Mutations in a minibinder designed against a Phycisphaerae transcriptional repressor

The target is a transcriptional repressor from Phycisphaerae bacterium.

Target sequence: MVTDAQNPADRDDQAAADQGSFGDSRSPLVSRLRSRLRMEGLRCTPQRLAIYETLCGSSHPTAEELHASVSSRMSMSLATVYNTLDLFSSKGIILRIPSNSGSFRYCGGQRSHMHFQYQGSDRMVDVPLDLGEKIMDSISESVLSEIEERLGVRIDGMDVQFMGTSSSGQEVVDS

Starting binder sequence: SEEEEEKIQARKLRIAYGPVLQQVRELLRKGDYKSAYGVILDAYDDLPEEKKKYFVLLIAQFLKEFEEEEKKRKKKKK

Here is the predicted structure of the unmutated complex.
């Protein structure tokens, strides 16, 4: 069902029910999404909340992985997931990241991201933000300057991907 | 020195937030200023308090450079 108008008022009814303020148990994420959507003049529907909350609790899923995950809690089409991810990405609410498989993966973060890519799979996880900050704080300023000098450039960004294997043999989100 | 620390911290933030700033650049080019502002605010809010002043300096520098880049791009298209 790519385009379905069977319930044309469905979104409006659920947006009106949003006055009930659900999803508040995850309040920083829910509050941020509501603010961003309100700023854009967009409704914060239950589907959009569910997709966003699921994404932020996931380890950089593809659209298909996200759809599978969110569908266990709320029925929605894969097309709805794609359209929502496109909308959020286009507004900078989420990040779209290339993956080893050629499909895009998605991240709900808005700051610098260091990632760990499991070798032998397409699984990718975040380096915890506090550790990523420690890594950045420990980079030698003189080495960064030497890179710029030798190459005749200014470094305007860094995309860090660590690669390796699980020390326990498991490649799930617990690392 | 405090001035050197500001330069070091702003530079590190520029490097660490390069992908976020690229996203802001793309939104600004589209004229989607609300979305660009939202991205900047989200990043600002997520920073440790002691780094926020360096991020403000970074954003001011970034916006100035963006204006200069856009002037050059428009000249190039003529």
């Amino acid at each position: 069902m790519v385009t379905d108008a069977q319930n044309p008022a469905d979104r409006d009814d659920q947006a009106a029910a949003d006055q009930g303020s659900f999803g508040d148990s995850r309040s920083p994420l829910v509050s941020r999404l509501r603010s961003r959507l309100r700023m854009e003049g967009l409704r914060c529907t239950p589907q959009r909340l569910a997709i966003y909350e699921t994404l932020c609790g996931s380890s950089h899923p593809t659209a298909e992985e996200l759809h599978a995950s969110v569908s266990s809690r709320m029925s929605m089409s894969l097309a709805t997931v794609y359209n929502t991810l496109d909308l959020f990405s286009s507004k900078g609410i989420i990040l779209r990241i290339p993956s080893n498989s050629g499909s895009f993966r998605y991240c709900g973060g808005q700051r610098s991201h260091m990632h760990f890519q499991y070798q032998g799979s397409d699984r990718m996880v975040d380096v915890p933000l506090d550790l990523g900050e420690k890594i950045m704080d420990s980079i030698s300023e003189s080495v960064l300057s030497e890179i710029e000098e030798r190459l005749g450039v200014r470094i305007d960004g860094m995309d860090v991907q660590f690669m390796g294997t699980s020390s326990s043999g498991q490649e799930v989100v617990d690392s | 020195s405090e001035e050197e620390e500001e330069k070091i911290q702003a530079r590190k933030l520029r490097i660490a937030y390069g992908p976020v700033l690229q996203q802001v650049r793309e939104l600004l080019r589209k004229g989607d200023y609300k979305s660009a502002y939202g991205v900047i605010l989200d990043a600002y809010d997520d920073l440790p308090e002691e780094k926020k002043k360096y991020f403000v300096l970074l954003i001011a520098q970034f916006l100035k450079e963006f204006e200069e880049e856009e002037k050059k791009r428009k000249k190039k298209k003529k």

All structures and binding effects described here come from computed models of the complex, not from measurements.

Candidate 1 changes the binder's arginine 11 to glutamate and lysine 30 to glutamate, and is predicted to bind far more weakly than the starting design. No reliable binding mode emerges. Arg11, in the binder's first helix, normally forms salt bridges with Glu141 and Glu148 on a target helix, hydrogen-bonds to Ser145 and rests against Leu144, whereas Lys30 only grazes the target. Placing a negative charge between glutamates is the likelier problem, although the mutations are not separated. The starting design is kept.

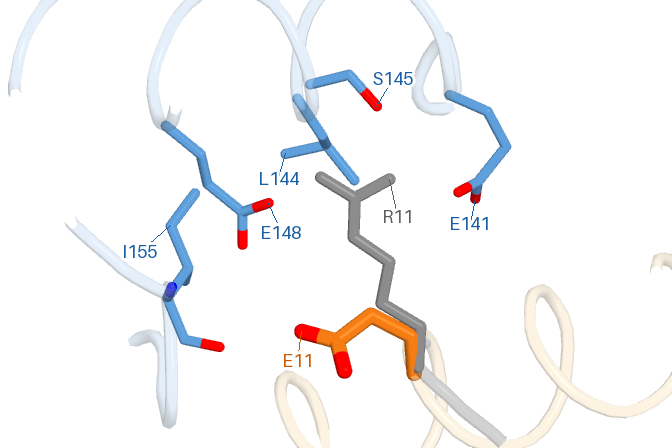
Arginine 11 to glutamate, overlaid on the earlier pose near target Glu141, Leu144, Ser145 and Glu148, with the old side chain gray, the new one orange and target residues blue. Only one of the repeated predictions is pictured each time, with dashes for its possible hydrogen bonds; a bond that most other predictions lack is treated as absent in the text.

Candidate 2 changes lysine 12 to arginine and tyrosine 17 to phenylalanine, with essentially no change in predicted binding. Arg12 forms salt bridges with target Asp137 and Glu141, residues the lysine already touched, and makes additional backbone hydrogen bonds. Phe17 loses the tyrosine's packing against target Arg111. The effects may cancel or may both be small, and neither mutation is retained.

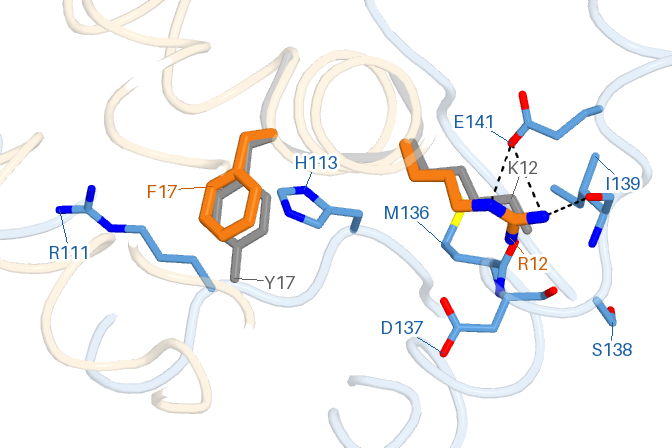
Lysine 12 to arginine and tyrosine 17 to phenylalanine, with target Arg111, Met136, Asp137, Ile139 and Glu141.

Candidate 3 changes valine 20 to serine and is predicted to bind more tightly. The valine, in the first helix, packed against Gln110 and Arg111 in a target loop. Serine stays against Gln110 and hydrogen-bonds to both its side chain and its backbone, suggesting that a small hydroxyl suits this polar loop better than a hydrocarbon. This becomes the best design so far.

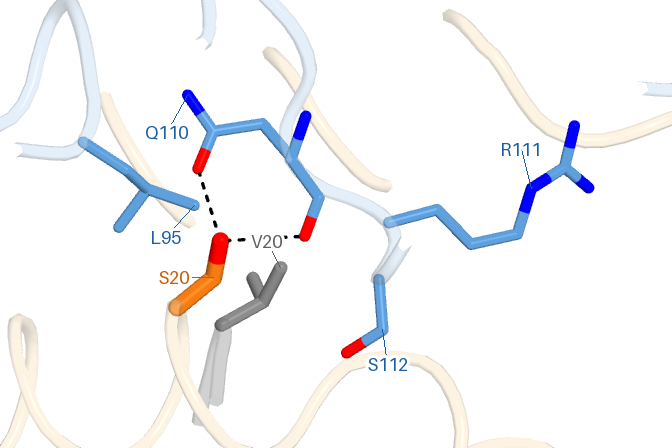
Valine 20 to serine, with target Leu95, Gln110, Arg111 and Ser112.

Candidate 4 changes serine 20 to alanine and valine 39 to threonine, and is predicted to bind about as tightly as the best design so far. Ala20 still touches target Gln110 but loses the hydrogen bonds. In the second helix, where valine only packed against target Gly92, Thr39 hydrogen-bonds to that residue's backbone and to target Arg36. A gain at one site may offset a loss at the other. The candidate is set aside.

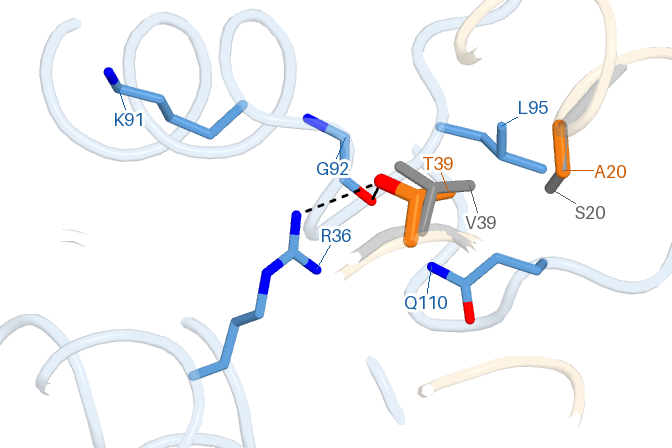
Valine 39 to threonine and serine 20 to alanine, with target Arg36, Gly92 and Gln110.

Candidate 5 changes arginine 11 to isoleucine, which is computed to be unfavorable. Isoleucine packs against target Leu144 and Glu148 but supplies none of the arginine's salt bridges or hydrogen bonds. As this is a lone mutation, it suggests that packing cannot replace those polar interactions. Arg11 stays.

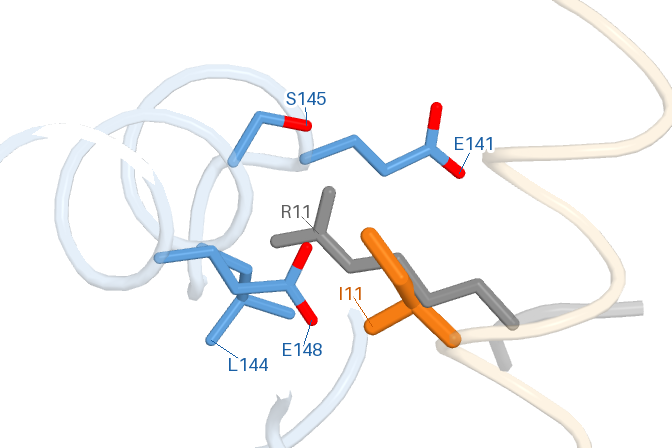
Arginine 11 to isoleucine, with target Glu141, Leu144, Ser145 and Glu148.

Candidate 6 combines valine 39 to threonine with aspartate 46 to glutamate, and is predicted to bind more tightly. Thr39 hydrogen-bonds to target Arg36 and the backbone of Lys91 and Gly92. Further along the second helix, Glu46 gives up the aspartate's salt bridge with target Arg32, instead packing against Gly109 and Gln110 and hydrogen-bonding to the backbone of Gln110 and Arg111. Its extra methylene probably provides the reach. Either mutation or both may be responsible, and both join Ser20 in the best design so far.

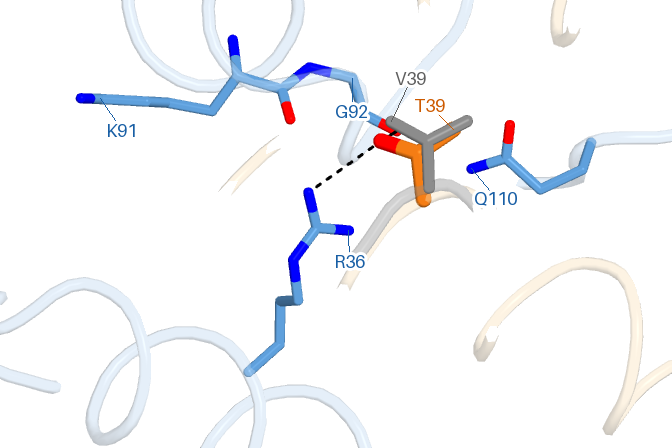
Valine 39 to threonine, with target Arg36, Lys91, Gly92 and Gln110.

Candidate 7 changes arginine 11 to serine and tyrosine 17 to lysine. The pair is computed to be strongly unfavorable and is dropped. The model cannot place this binder with confidence. Serine is presumably too short to bridge the target's glutamates, while lysine would put a positive charge where Tyr17 lay against target Gln110 and Arg111.

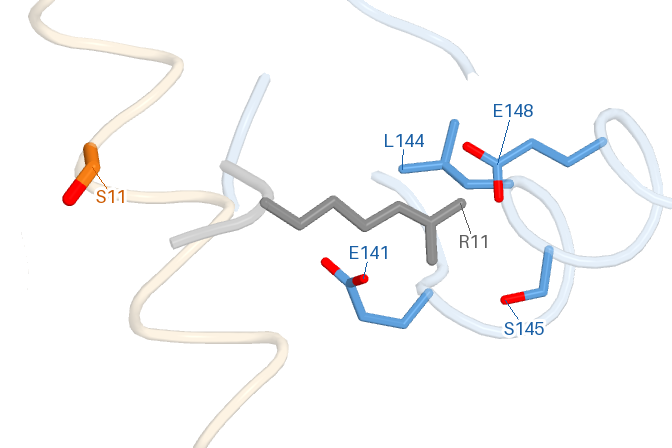
Arginine 11 to serine, superimposed on the earlier pose, with target Glu141, Leu144, Ser145 and Glu148.

Candidate 8 changes aspartate 45 to asparagine and is computed to be neutral. Neither side chain makes a lasting target contact from this position in the second helix, which probably explains why removing the charge matters little. Asp45 is kept.

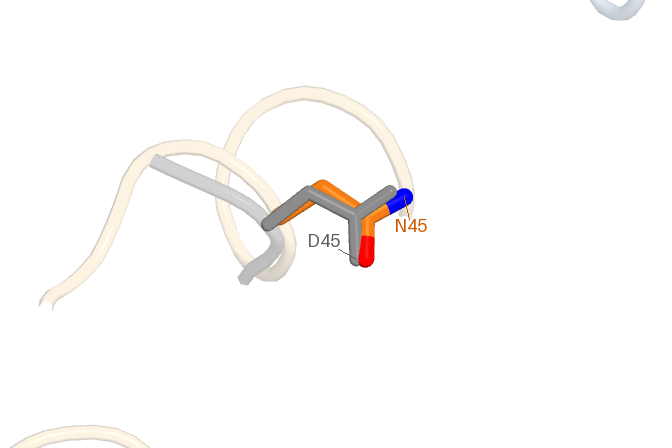
Aspartate 45 to asparagine, with no target residue near enough to be drawn.

Candidate 9 changes serine 35 to glutamine and glutamate 46 to histidine, and is predicted to bind much more weakly. Its position on the target is uncertain. Ser35, early in the second helix, had hydrogen-bonded to target Glu40 and packed against Lys91, in a space that glutamine may overfill. Histidine may also be unable to reproduce Glu46's bonds to the target backbone. Neither is adopted.

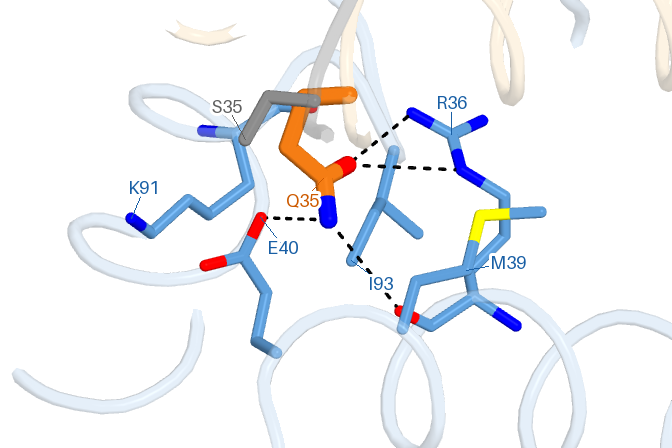
Serine 35 to glutamine, with target Arg36, Met39, Glu40 and Lys91.

Candidate 10 changes arginine 14 to leucine and leucine 27 to tyrosine, both in the first helix, and is computed to be highly unfavorable. Tyr27 packs and hydrogen-bonds along target Ser89 to Gly92, a stretch the leucine hardly reached. Leu14, however, loses the arginine's salt bridge with target Asp156 and its hydrogen bond to the Ile155 backbone. These losses may outweigh any relief from removing a positive charge near target Arg154, although the tyrosine could also disturb the fit. Both are discarded.

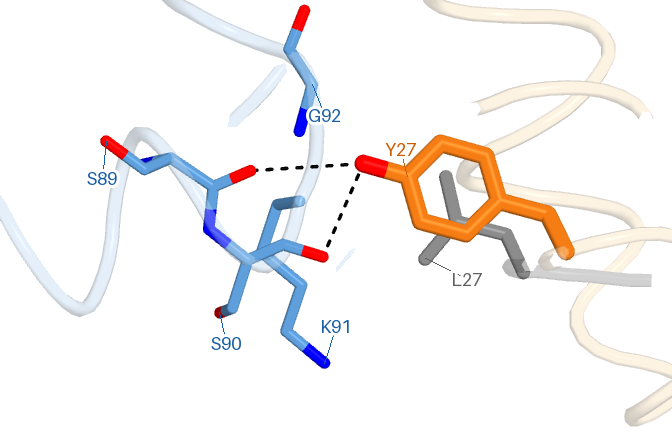
Leucine 27 to tyrosine, with target Ser89, Ser90, Lys91 and Gly92.

Candidate 11 changes glycine 18 to serine, glutamine 23 to lysine and aspartate 42 to phenylalanine, and is predicted to bind more tightly. In the first helix, Ser18 adds a hydrogen bond to the backbone of target Asp156, and Lys23 preserves the glutamine's contacts with target Ser89 and Gly92. In the second, Phe42 trades a salt bridge with target Arg36 for packing against Arg32, Arg36, Ile93 and Gln110. Aromatic rings can sit well against arginine and aliphatic side chains, which may help here, but no mutation can be credited individually. All three enter the best design so far.

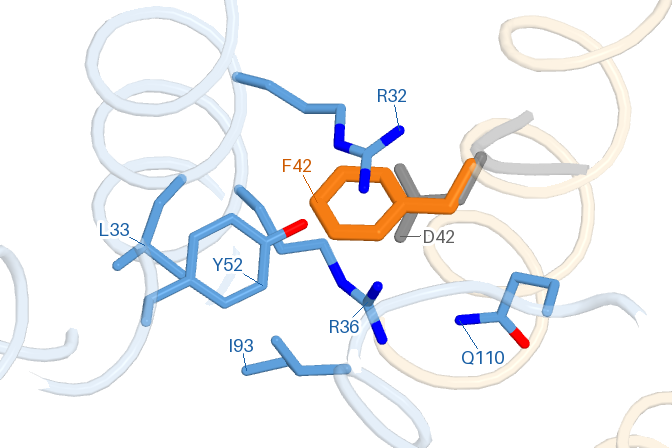
Aspartate 42 to phenylalanine, with target Arg32, Arg36, Ile93 and Gln110.

Candidate 12 changes tyrosine 17 to proline and is predicted to bind more weakly. Where the tyrosine lay against target Gln110 and Arg111, proline contacts His113, Met114 and Met158 to Val160. Meanwhile, binder Arg11 and Arg14 lose hydrogen bonds to the target backbone. Proline lacks the amide hydrogen that a helix relies on, so it may distort the first helix and unsettle these anchors. Tyr17 is retained.

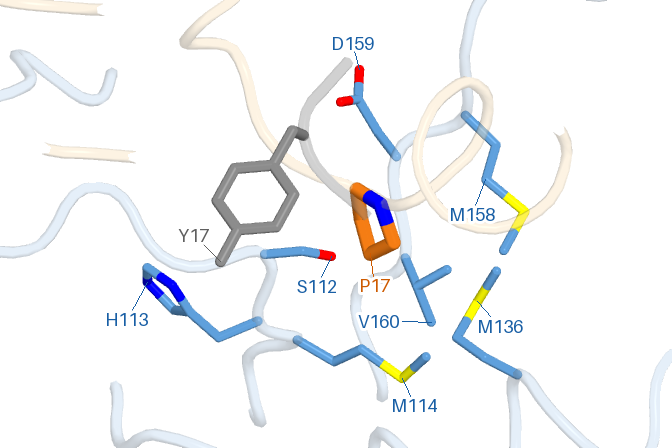
Tyrosine 17 to proline, with the old binder overlaid on the new pose, near target His113, Met114, Met158, Asp159 and Val160.

Candidate 13 changes arginine 11 to glutamine and serine 35 to asparagine. Predicted binding is far weaker, and the candidate is not kept. No dependable arrangement of the complex is found. Glutamine can donate hydrogen bonds but lacks the charge to pair with target Glu141 and Glu148, and asparagine may crowd the serine's site between target Glu40 and Lys91.

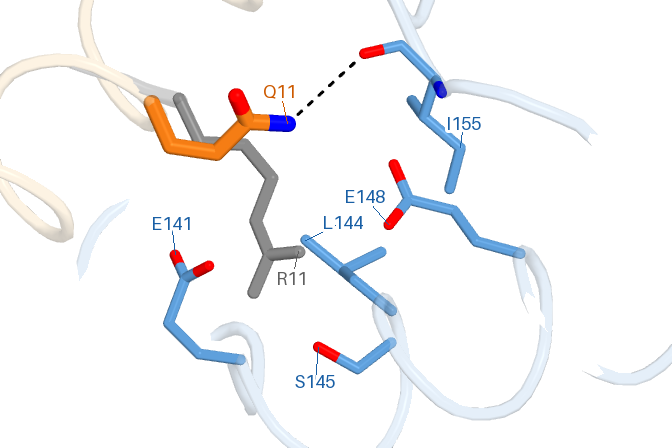
Arginine 11 to glutamine, with target Glu141, Leu144, Ser145 and Glu148.

Candidate 14 changes arginine 11 to leucine, alanine 16 to histidine and tyrosine 17 to glutamate, a set computed to be very unfavorable. Leu11 keeps only the packing against target Leu144. His16 contacts target His113 in place of the alanine's packing on Arg111 and backbone hydrogen bonds with Ser112, and Glu17 scarcely reaches the target. The first helix appears to loosen at both the acidic patch and the loop, and none of the mutations is carried forward.

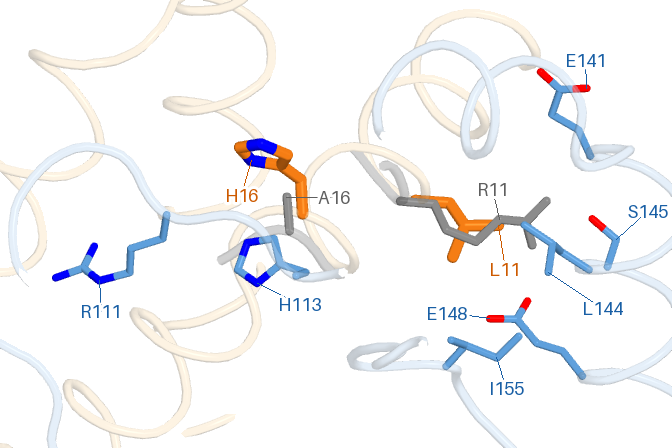
Arginine 11 to leucine and alanine 16 to histidine, with target Arg111, His113, Glu141, Leu144 and Glu148.

Candidate 15 changes threonine 39 to proline and glutamate 46 to glutamine, and is predicted to bind much more weakly. Pro39 touches target Arg36 but loses the threonine's hydrogen bonds and may bend the second helix. Gln46 packs against target Arg32 and Gln110 without bonding to the loop backbone, which a carboxylate may do more effectively. Thr39 and Glu46 remain.

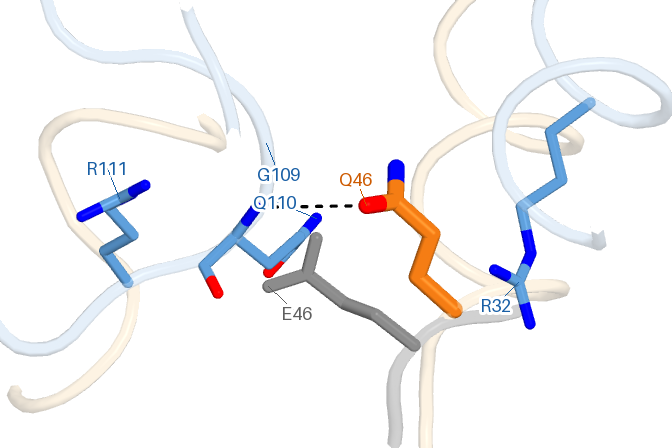
Glutamate 46 to glutamine, with target Arg32, Gly109, Gln110 and Arg111.

Candidate 16 changes arginine 11 to tyrosine and glutamate 46 to alanine, which together are computed to be unfavorable. Tyr11 lies along target Glu141, Leu144 and Glu148 and hydrogen-bonds to Glu148, but cannot form salt bridges. Ala46 loses steady contact with the target. Either loss could account for the result, and the candidate is set aside.

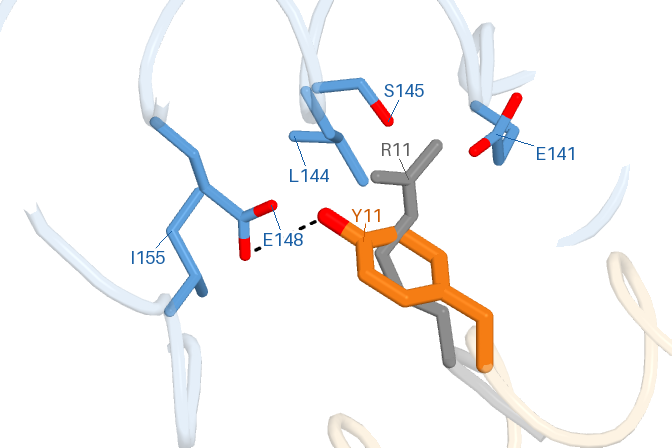
Arginine 11 to tyrosine, with target Glu141, Leu144, Ser145 and Glu148.

The best design overall is candidate 11, which has a confidently modelled interface and is predicted to bind far more tightly than the starting design. It carries Ser18, Ser20, Lys23, Thr39, Phe42 and Glu46.

Final binder sequence: SEEEEEKIQARKLRIAYSPSLQKVRELLRKGDYKSAYGTILFAYDELPEEKKKYFVLLIAQFLKEFEEEEKKRKKKKK

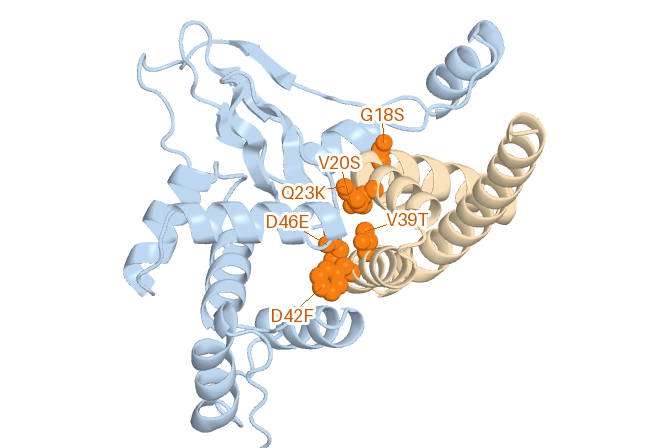
The final complex, with the target pale blue, the binder pale orange and side chains that differ from the start shown as orange spheres.

Against this target, the predictions favor a long, positively charged side chain at binder position 11, bridging target Glu141 and Glu148. Every candidate lacking this arginine is predicted to bind more weakly, though only isoleucine is tried alone. Binder Arg14 pairs with target Asp156 and also seems worth keeping, while binder Ile15, never varied, provides hydrophobic packing against target Met136, Ile155 and Met158.

Along the target loop from Gln110 to Ser112, the models favor serine at binder position 20, the only gain traced to a single mutation, with Ala16 and Tyr17 packing alongside. Gains made in combination support a small hydroxyl at binder positions 18 and 39, an aromatic ring at 42 against target Arg32, Arg36 and Ile93, and a carboxylate at 46 long enough to reach the loop backbone. The predictions argue against proline at 17 and, less directly, against proline at 39, larger side chains at 16 and 35, and adding contacts at the expense of the Arg11 and Arg14 anchors.